# A nanobody against an archease domain-containing protein

The target is an archease domain-containing protein from Planctomycetota.

Target sequence: MTPNVYRFEFERSVPIEEAEMSLHLALFAVEGLFGEARVRLDASYHVVEPCSAIVVDATTEVGAAVVRVFTSLLLHEFGGDGFSVRRAEPAPPAAVEGKAA

Starting nanobody, numbered sequentially along the chain: QVQLVESGGGLVQPGGSLRLSCVDSRSISGIYAHNWYRQAPGKERELVAALLLGVRAFYADSVKGRFTISRDNAKNTVYLQMRDLKPEDTAVYYCNLRIFFSSEPNPWGQGTQVTVSS

All structures and binding effects described here are computed predictions, not measurements.

## CDR2 and position 98 of CDR3

The first variant combines Y32N, L52R, L53F and R98I, and is predicted to be deleterious. In the starting binder, L52 and L53 of CDR2 together cover target M21, H24, L25 and F28, along one face of a helix. Binder Y32 hydrogen-bonds to target E77, and R98 forms salt bridges with target E18 and E77. The variant cannot be placed reliably, so its contacts are unknown, but it may suffer from bringing charge to a largely nonpolar patch while removing the glutamates' partners.

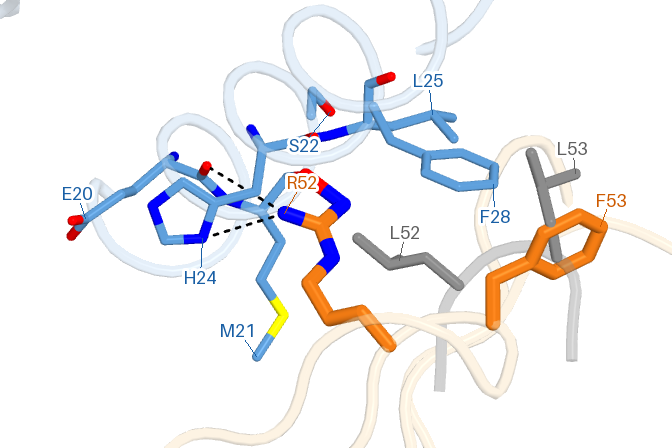
L52R and L53F near target M21, H24, L25 and F28, with old side chains in gray, new ones in orange and target residues in blue. These views use one predicted model apiece and draw its polar contacts as dashes; the discussion ignores those that don't recur across predictions.

N35I, A50M and F58E also give a predicted loss, leaving the starting design as the baseline. Binder A50 rests on target M21, which N35 only grazes, and F58 lies against target E20, M21 and H24. No dependable model emerges. A glutamate at 58 could be repelled by target E20, and methionine at 50 may be too long for the space.

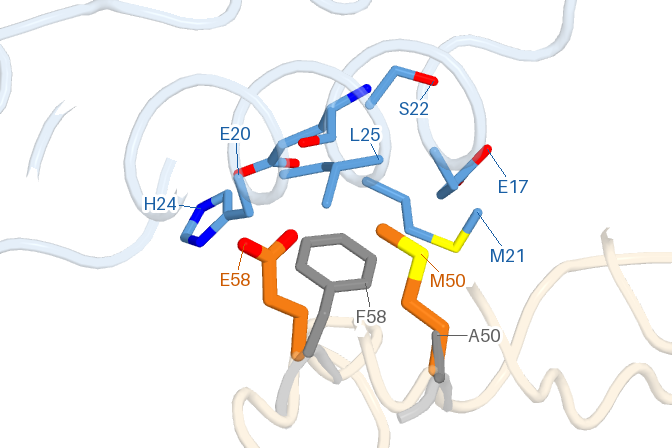
F58E and A50M, overlaid on the earlier pose, near target E20, M21 and H24.

With S29F, A57T, F58I and R98Y there is a large predicted gain, and all four enter the baseline. In CDR3, Y98 replaces the arginine's salt bridges with hydrogen bonds to the same target residues, E18 and E77, and lies against E18 and M21. Tyrosine plausibly suits this spot by offering both a nonpolar ring and a polar tip. Binder I58 keeps target M21 and H24 but leaves E20, while positions 29 and 57 make no consistent contact before or after.

The binder also shifts: its Y32 lets go of target L25 and E77, its I31 reaches L25, and its R56 gains a hydrogen bond to target H24. No single substitution can take the credit.

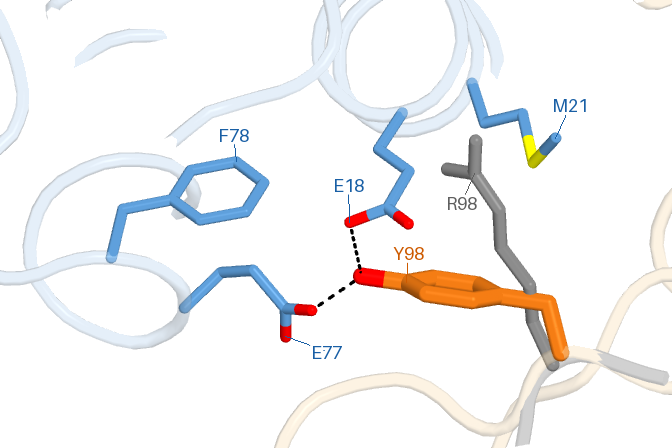
R98Y among target E18, M21, E77 and F78, with the old binder overlaid on the new pose.

## The helix face from target M21 to E31

The predicted effect of N35H, Y98E and F100Q is strongly negative. In the baseline, binder N35 touches target M21, and F100 of CDR3 covers target M21, S22 and L25. The variant's position is uncertain, but Y98E would put a carboxylate between target E18 and E77, and F100Q would exchange a nonpolar ring for an amide. Either could contribute.

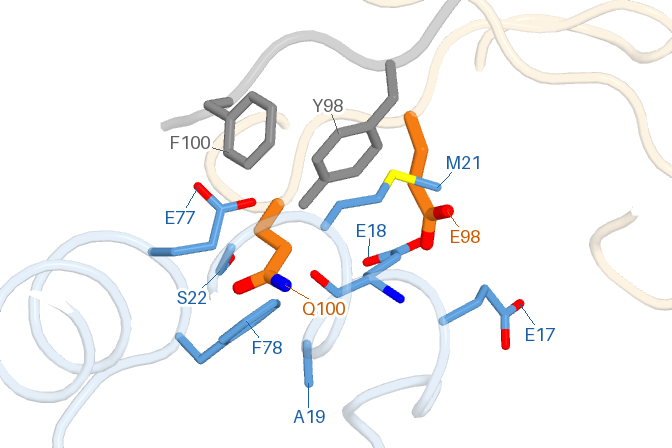
Y98E and F100Q, overlaid on the earlier pose, near target E18, M21, S22 and E77.

L52M, R56G and T57A, all in CDR2, are predicted to be strongly deleterious. Binder L52 sits against target H24 and L25. Binder R56 runs along target H24 and L27, hydrogen-bonds to the histidine and forms a salt bridge with target E31. Glycine can do none of that side-chain work, which makes it a likely cause, although there is no trustworthy structure to check.

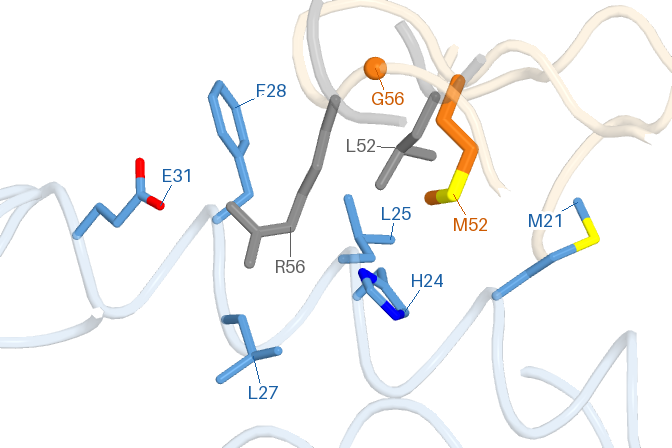
L52M and R56G beside target H24, L25, L27 and E31.

Combining R56Q, F100A and F101K brings a large predicted loss. The baseline's F101 lies against target L73, H76 and E77, on a second helical segment, and makes a backbone hydrogen bond with E77. The new contacts are unresolved, but glutamine cannot keep the charge pairing with target E31, and removing both CDR3 phenylalanines probably costs much of the loop's nonpolar contact.

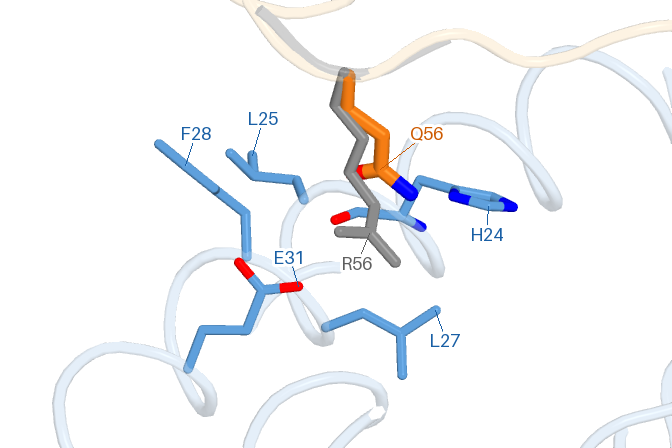
R56Q, overlaid on the earlier pose, near target H24, L27 and E31.

## CDR1 and CDR3 around target L25 and E77

On its own, I31R in CDR1 has a strongly negative predicted effect. The isoleucine touches target L25, whereas the arginine finds no lasting partner. Elsewhere, binder R56 loses target H24 and picks up F28, binder L47 loses target E17, and F101 gains target L25. This substitution is isolated, so position 31 matters in the model despite its modest contact, probably because a nonpolar side chain suits the neighbouring leucine.

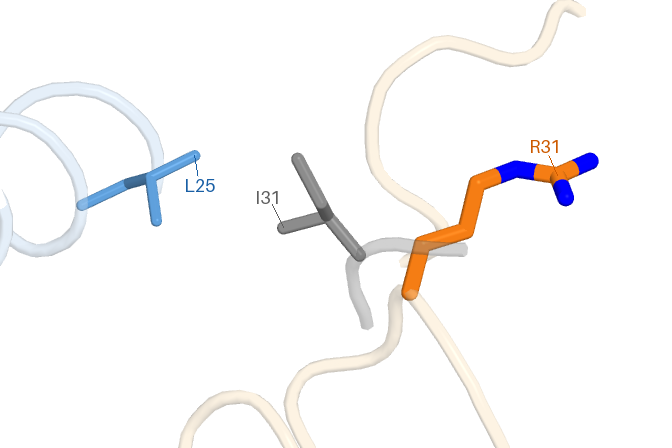
I31R next to target L25.

A33L, V55I and F101T together are predicted to be strongly deleterious. Binder A33 only brushes target M21, and V55 rests on target F28. With no reliable placement for the variant, the explanation is tentative: threonine may be too small to cover target L73, H76 and E77 as F101 does, and leucine may crowd position 33.

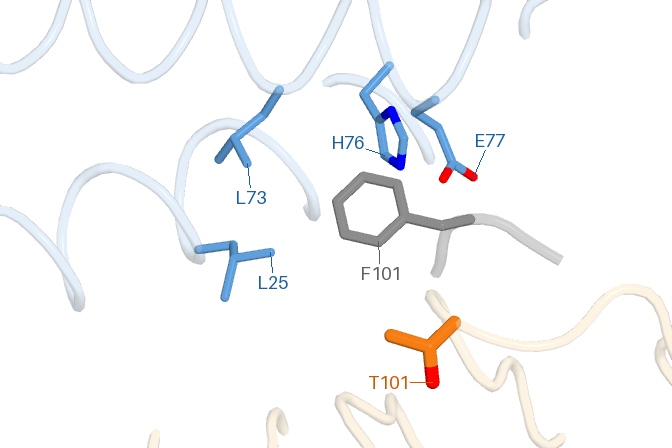
F101T, overlaid on the earlier pose, near target L25, L73, H76 and E77.

## CDR2 and CDR3 around target M21

L52V, V55I and Y98W are predicted to be beneficial, and this variant becomes the baseline. Binder V52 keeps target H24 and L25 and adds M21, while I55 stays on target F28. W98 gives up the tyrosine's hydrogen bonds but spreads across target E18, M21, E77 and F78. Binder A50, L53 and R56 also gain contacts with target M21, L25 and F28, respectively. A closer nonpolar fit along the helix may explain the gain. V55I is tolerated here, which points suspicion at its companions in the previous variant.

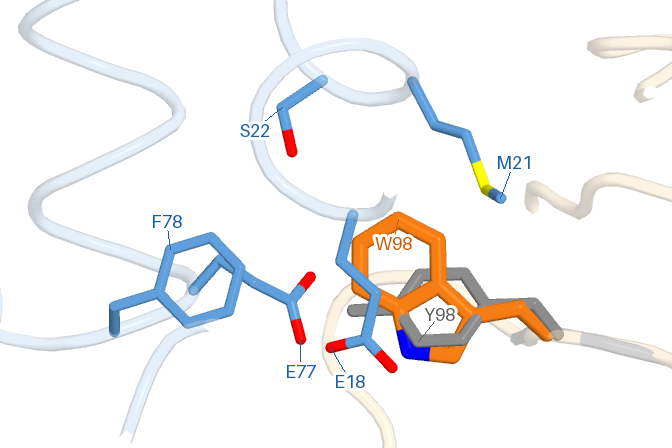
Y98W among target E18, M21, E77 and F78.

For V52L, T57L and F100M, the predicted loss is large, and no convincing complex forms in the model. Binder V52 and F100 both touch target M21 and L25 in the baseline, while T57 skims target H24. Leucine at 52 was compatible with earlier poses, so the reversion alone seems an incomplete explanation. Flexible methionine may be a poor replacement for the flat ring at 100.

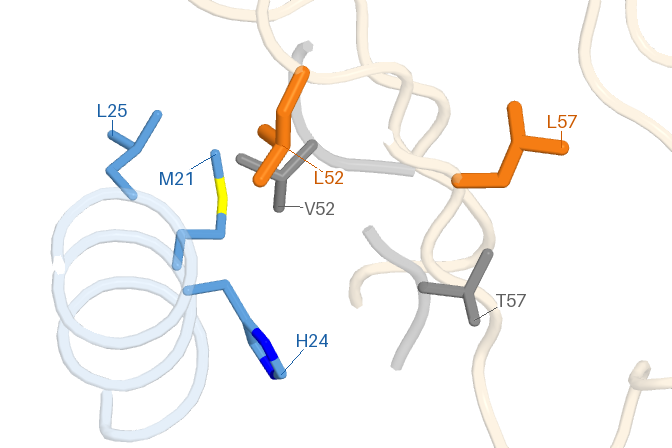
V52L and T57L near target M21, H24 and L25.

A50V, L53F and F101W have a strongly negative predicted effect. Each enlarges a binder side chain already in contact: A50 with target M21, L53 with target L25 and F28, and F101 with target L25, H76 and E77. The variant has no well-defined pose. Since the chemistry stays largely nonpolar, overcrowding is a reasonable guess.

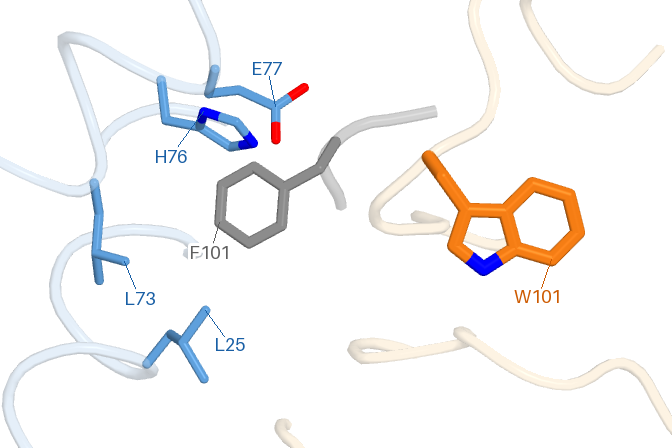
F101W, overlaid on the earlier pose, near target L25, L73, H76 and E77.

The single reversion W98Y gives a predicted gain and is carried forward. Tyrosine loses target F78 but stays against E18, M21 and E77, and restores the hydrogen bond to E77. Binder framework residue Y37 also gains a hydrogen bond to target E17. Satisfying the glutamate appears to be worth more than the larger ring. In hindsight, the gain that accompanied Y98W probably came from L52V, V55I or both.

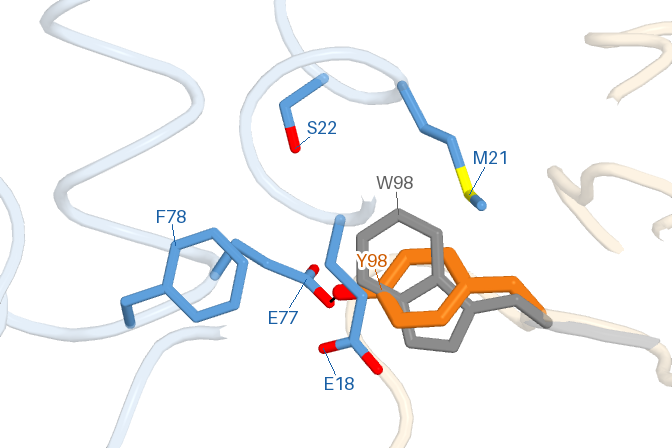
W98Y among target E18, M21, E77 and F78.

## Position 98 and the surrounding loops

I31S, A33P, A50L and Y98A produce a large predicted loss and leave the binder's position undetermined. Alanine at 98 would remove both the ring against target M21 and the hydrogen bond to target E77, and serine at 31 would offer target L25 little nonpolar surface. Proline may also distort CDR1, and leucine at 50 may crowd M21. These possibilities cannot be separated.

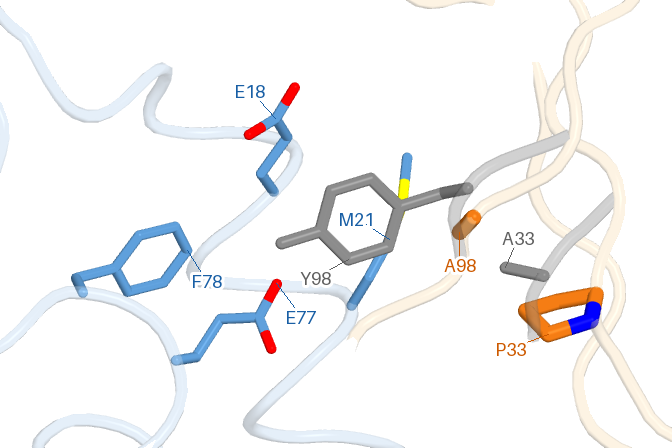
Y98A and A33P, overlaid on the earlier pose, near target E18, M21, E77 and F78.

The variant with I31L, Y98H and F100A is predicted to be deleterious. In a shifted pose, binder L31 keeps target L25 and adds F28, and H98 hydrogen-bonds to target S22 as well as E77. A100 makes only glancing contacts, where phenylalanine covered target M21, S22 and L25. Binder Y37 and L47 lose target E17, and V52 trades target M21 for F28. New contacts, including a hydrogen bond from binder N106 to target E18, apparently do not make up for the missing ring and framework contacts.

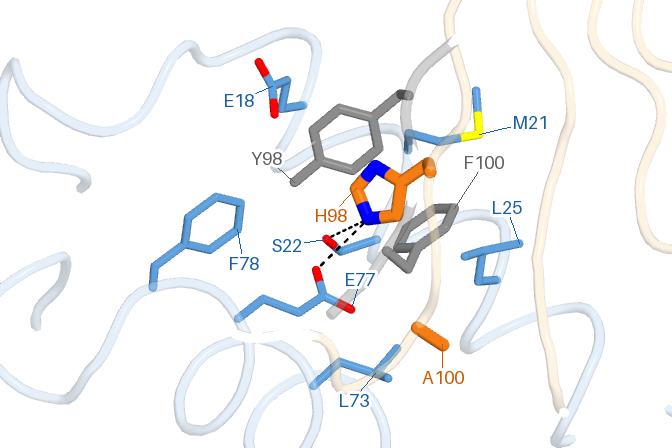
Y98H and F100A near target E18, M21, S22, L25 and E77.

With I58Y, Y98S and F100V, the predicted effect is strongly negative. Baseline I58 fits against target E20, M21 and H24, and the binder's rings at 98 and 100 both meet M21. The model cannot settle on an arrangement, but shrinking both rings would probably uncover that methionine, and serine may be too short to reach target E77.

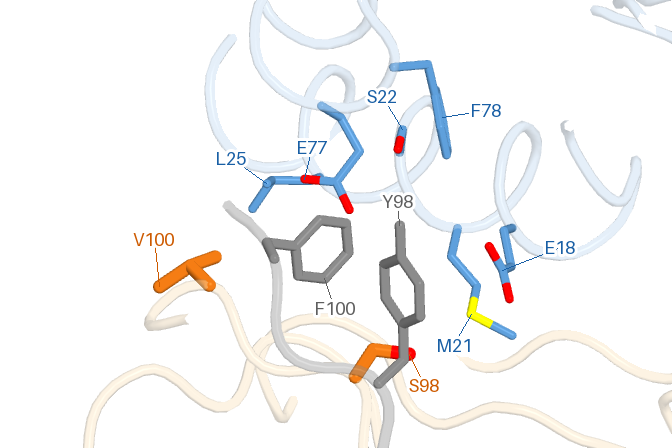
F100V and Y98S, overlaid on the earlier pose, near target M21, S22, L25 and E77.

V52I, Y98R and F101G are predicted to be strongly deleterious. Binder R98 forms a salt bridge with target E77 and hydrogen-bonds to target S22 and the backbone of E18. However, neither R98 nor I52 retains contact with target M21, and binder Y37 loses its hydrogen bond to target E17. G101 only grazes target H76 and E77, without the earlier backbone hydrogen bond. Charge complementarity seems unable to compensate for so much lost packing.

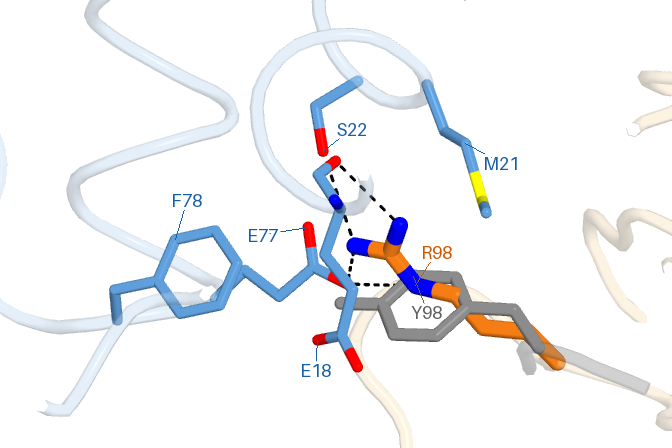
Y98R among target E18, M21, S22 and E77.

R56G, I58T and Y98A give a large predicted loss, with no credible pose to inspect. The substitutions would remove the binder's salt bridge to target E31 and its side-chain hydrogen bonds to target H24 and E77, while reducing nonpolar cover over M21. Weakening CDR2 and CDR3 together is the likely explanation.

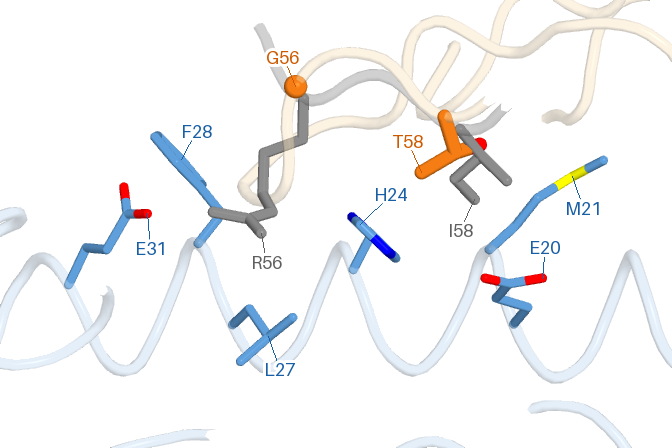
R56G and I58T, overlaid on the earlier pose, near target E20, M21, H24 and E31.

## What the target wants from a binder

The best design is the W98Y variant, a large predicted gain over the start, from which it differs by S29F, L52V, V55I, A57T, F58I and R98Y.

Its sequence: QVQLVESGGGLVQPGGSLRLSCVDSRSIFGIYAHNWYRQAPGKERELVAALVLGIRTIYADSVKGRFTISRDNAKNTVYLQMRDLKPEDTAVYYCNLYIFFSSEPNPWGQGTQVTVSS

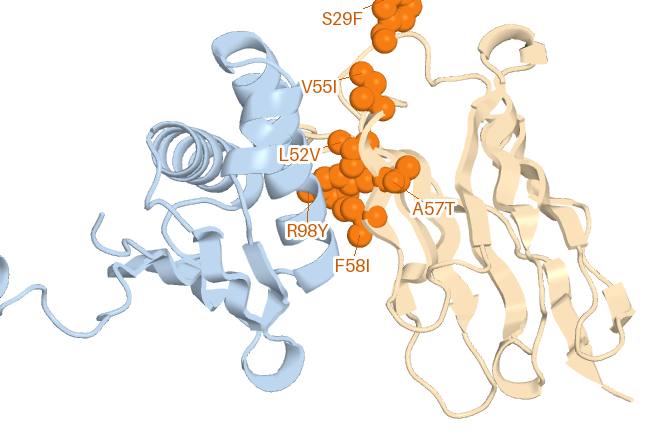
The final complex, with the target in pale blue, the binder in pale orange and side chains that differ from the start as orange spheres.

The predictions favor nonpolar cover over target M21, L25 and F28, supplied by small or medium aliphatic side chains at binder I31, A50, V52, L53, I55 and I58. They also favor phenylalanines at 100 and 101, which extend that cover to target L73 and H76. Polar partners sit around this core: binder R56 for target H24 and E31, Y37 for target E17, and Y98 for target E77. Binder F29 and T57 came along with a gain, but their contacts suggest no clear role.

The firmest preferences, from single substitutions, are tyrosine over tryptophan at 98 and isoleucine over arginine at 31. The rest are inferred from combined changes. On that evidence, the predictions favor keeping new charges off the nonpolar patch and acids away from the target's glutamates. They also argue against extra bulk at binder positions 33, 50 and 53, and against trimming R56 or the aromatic rings at 98, 100 and 101.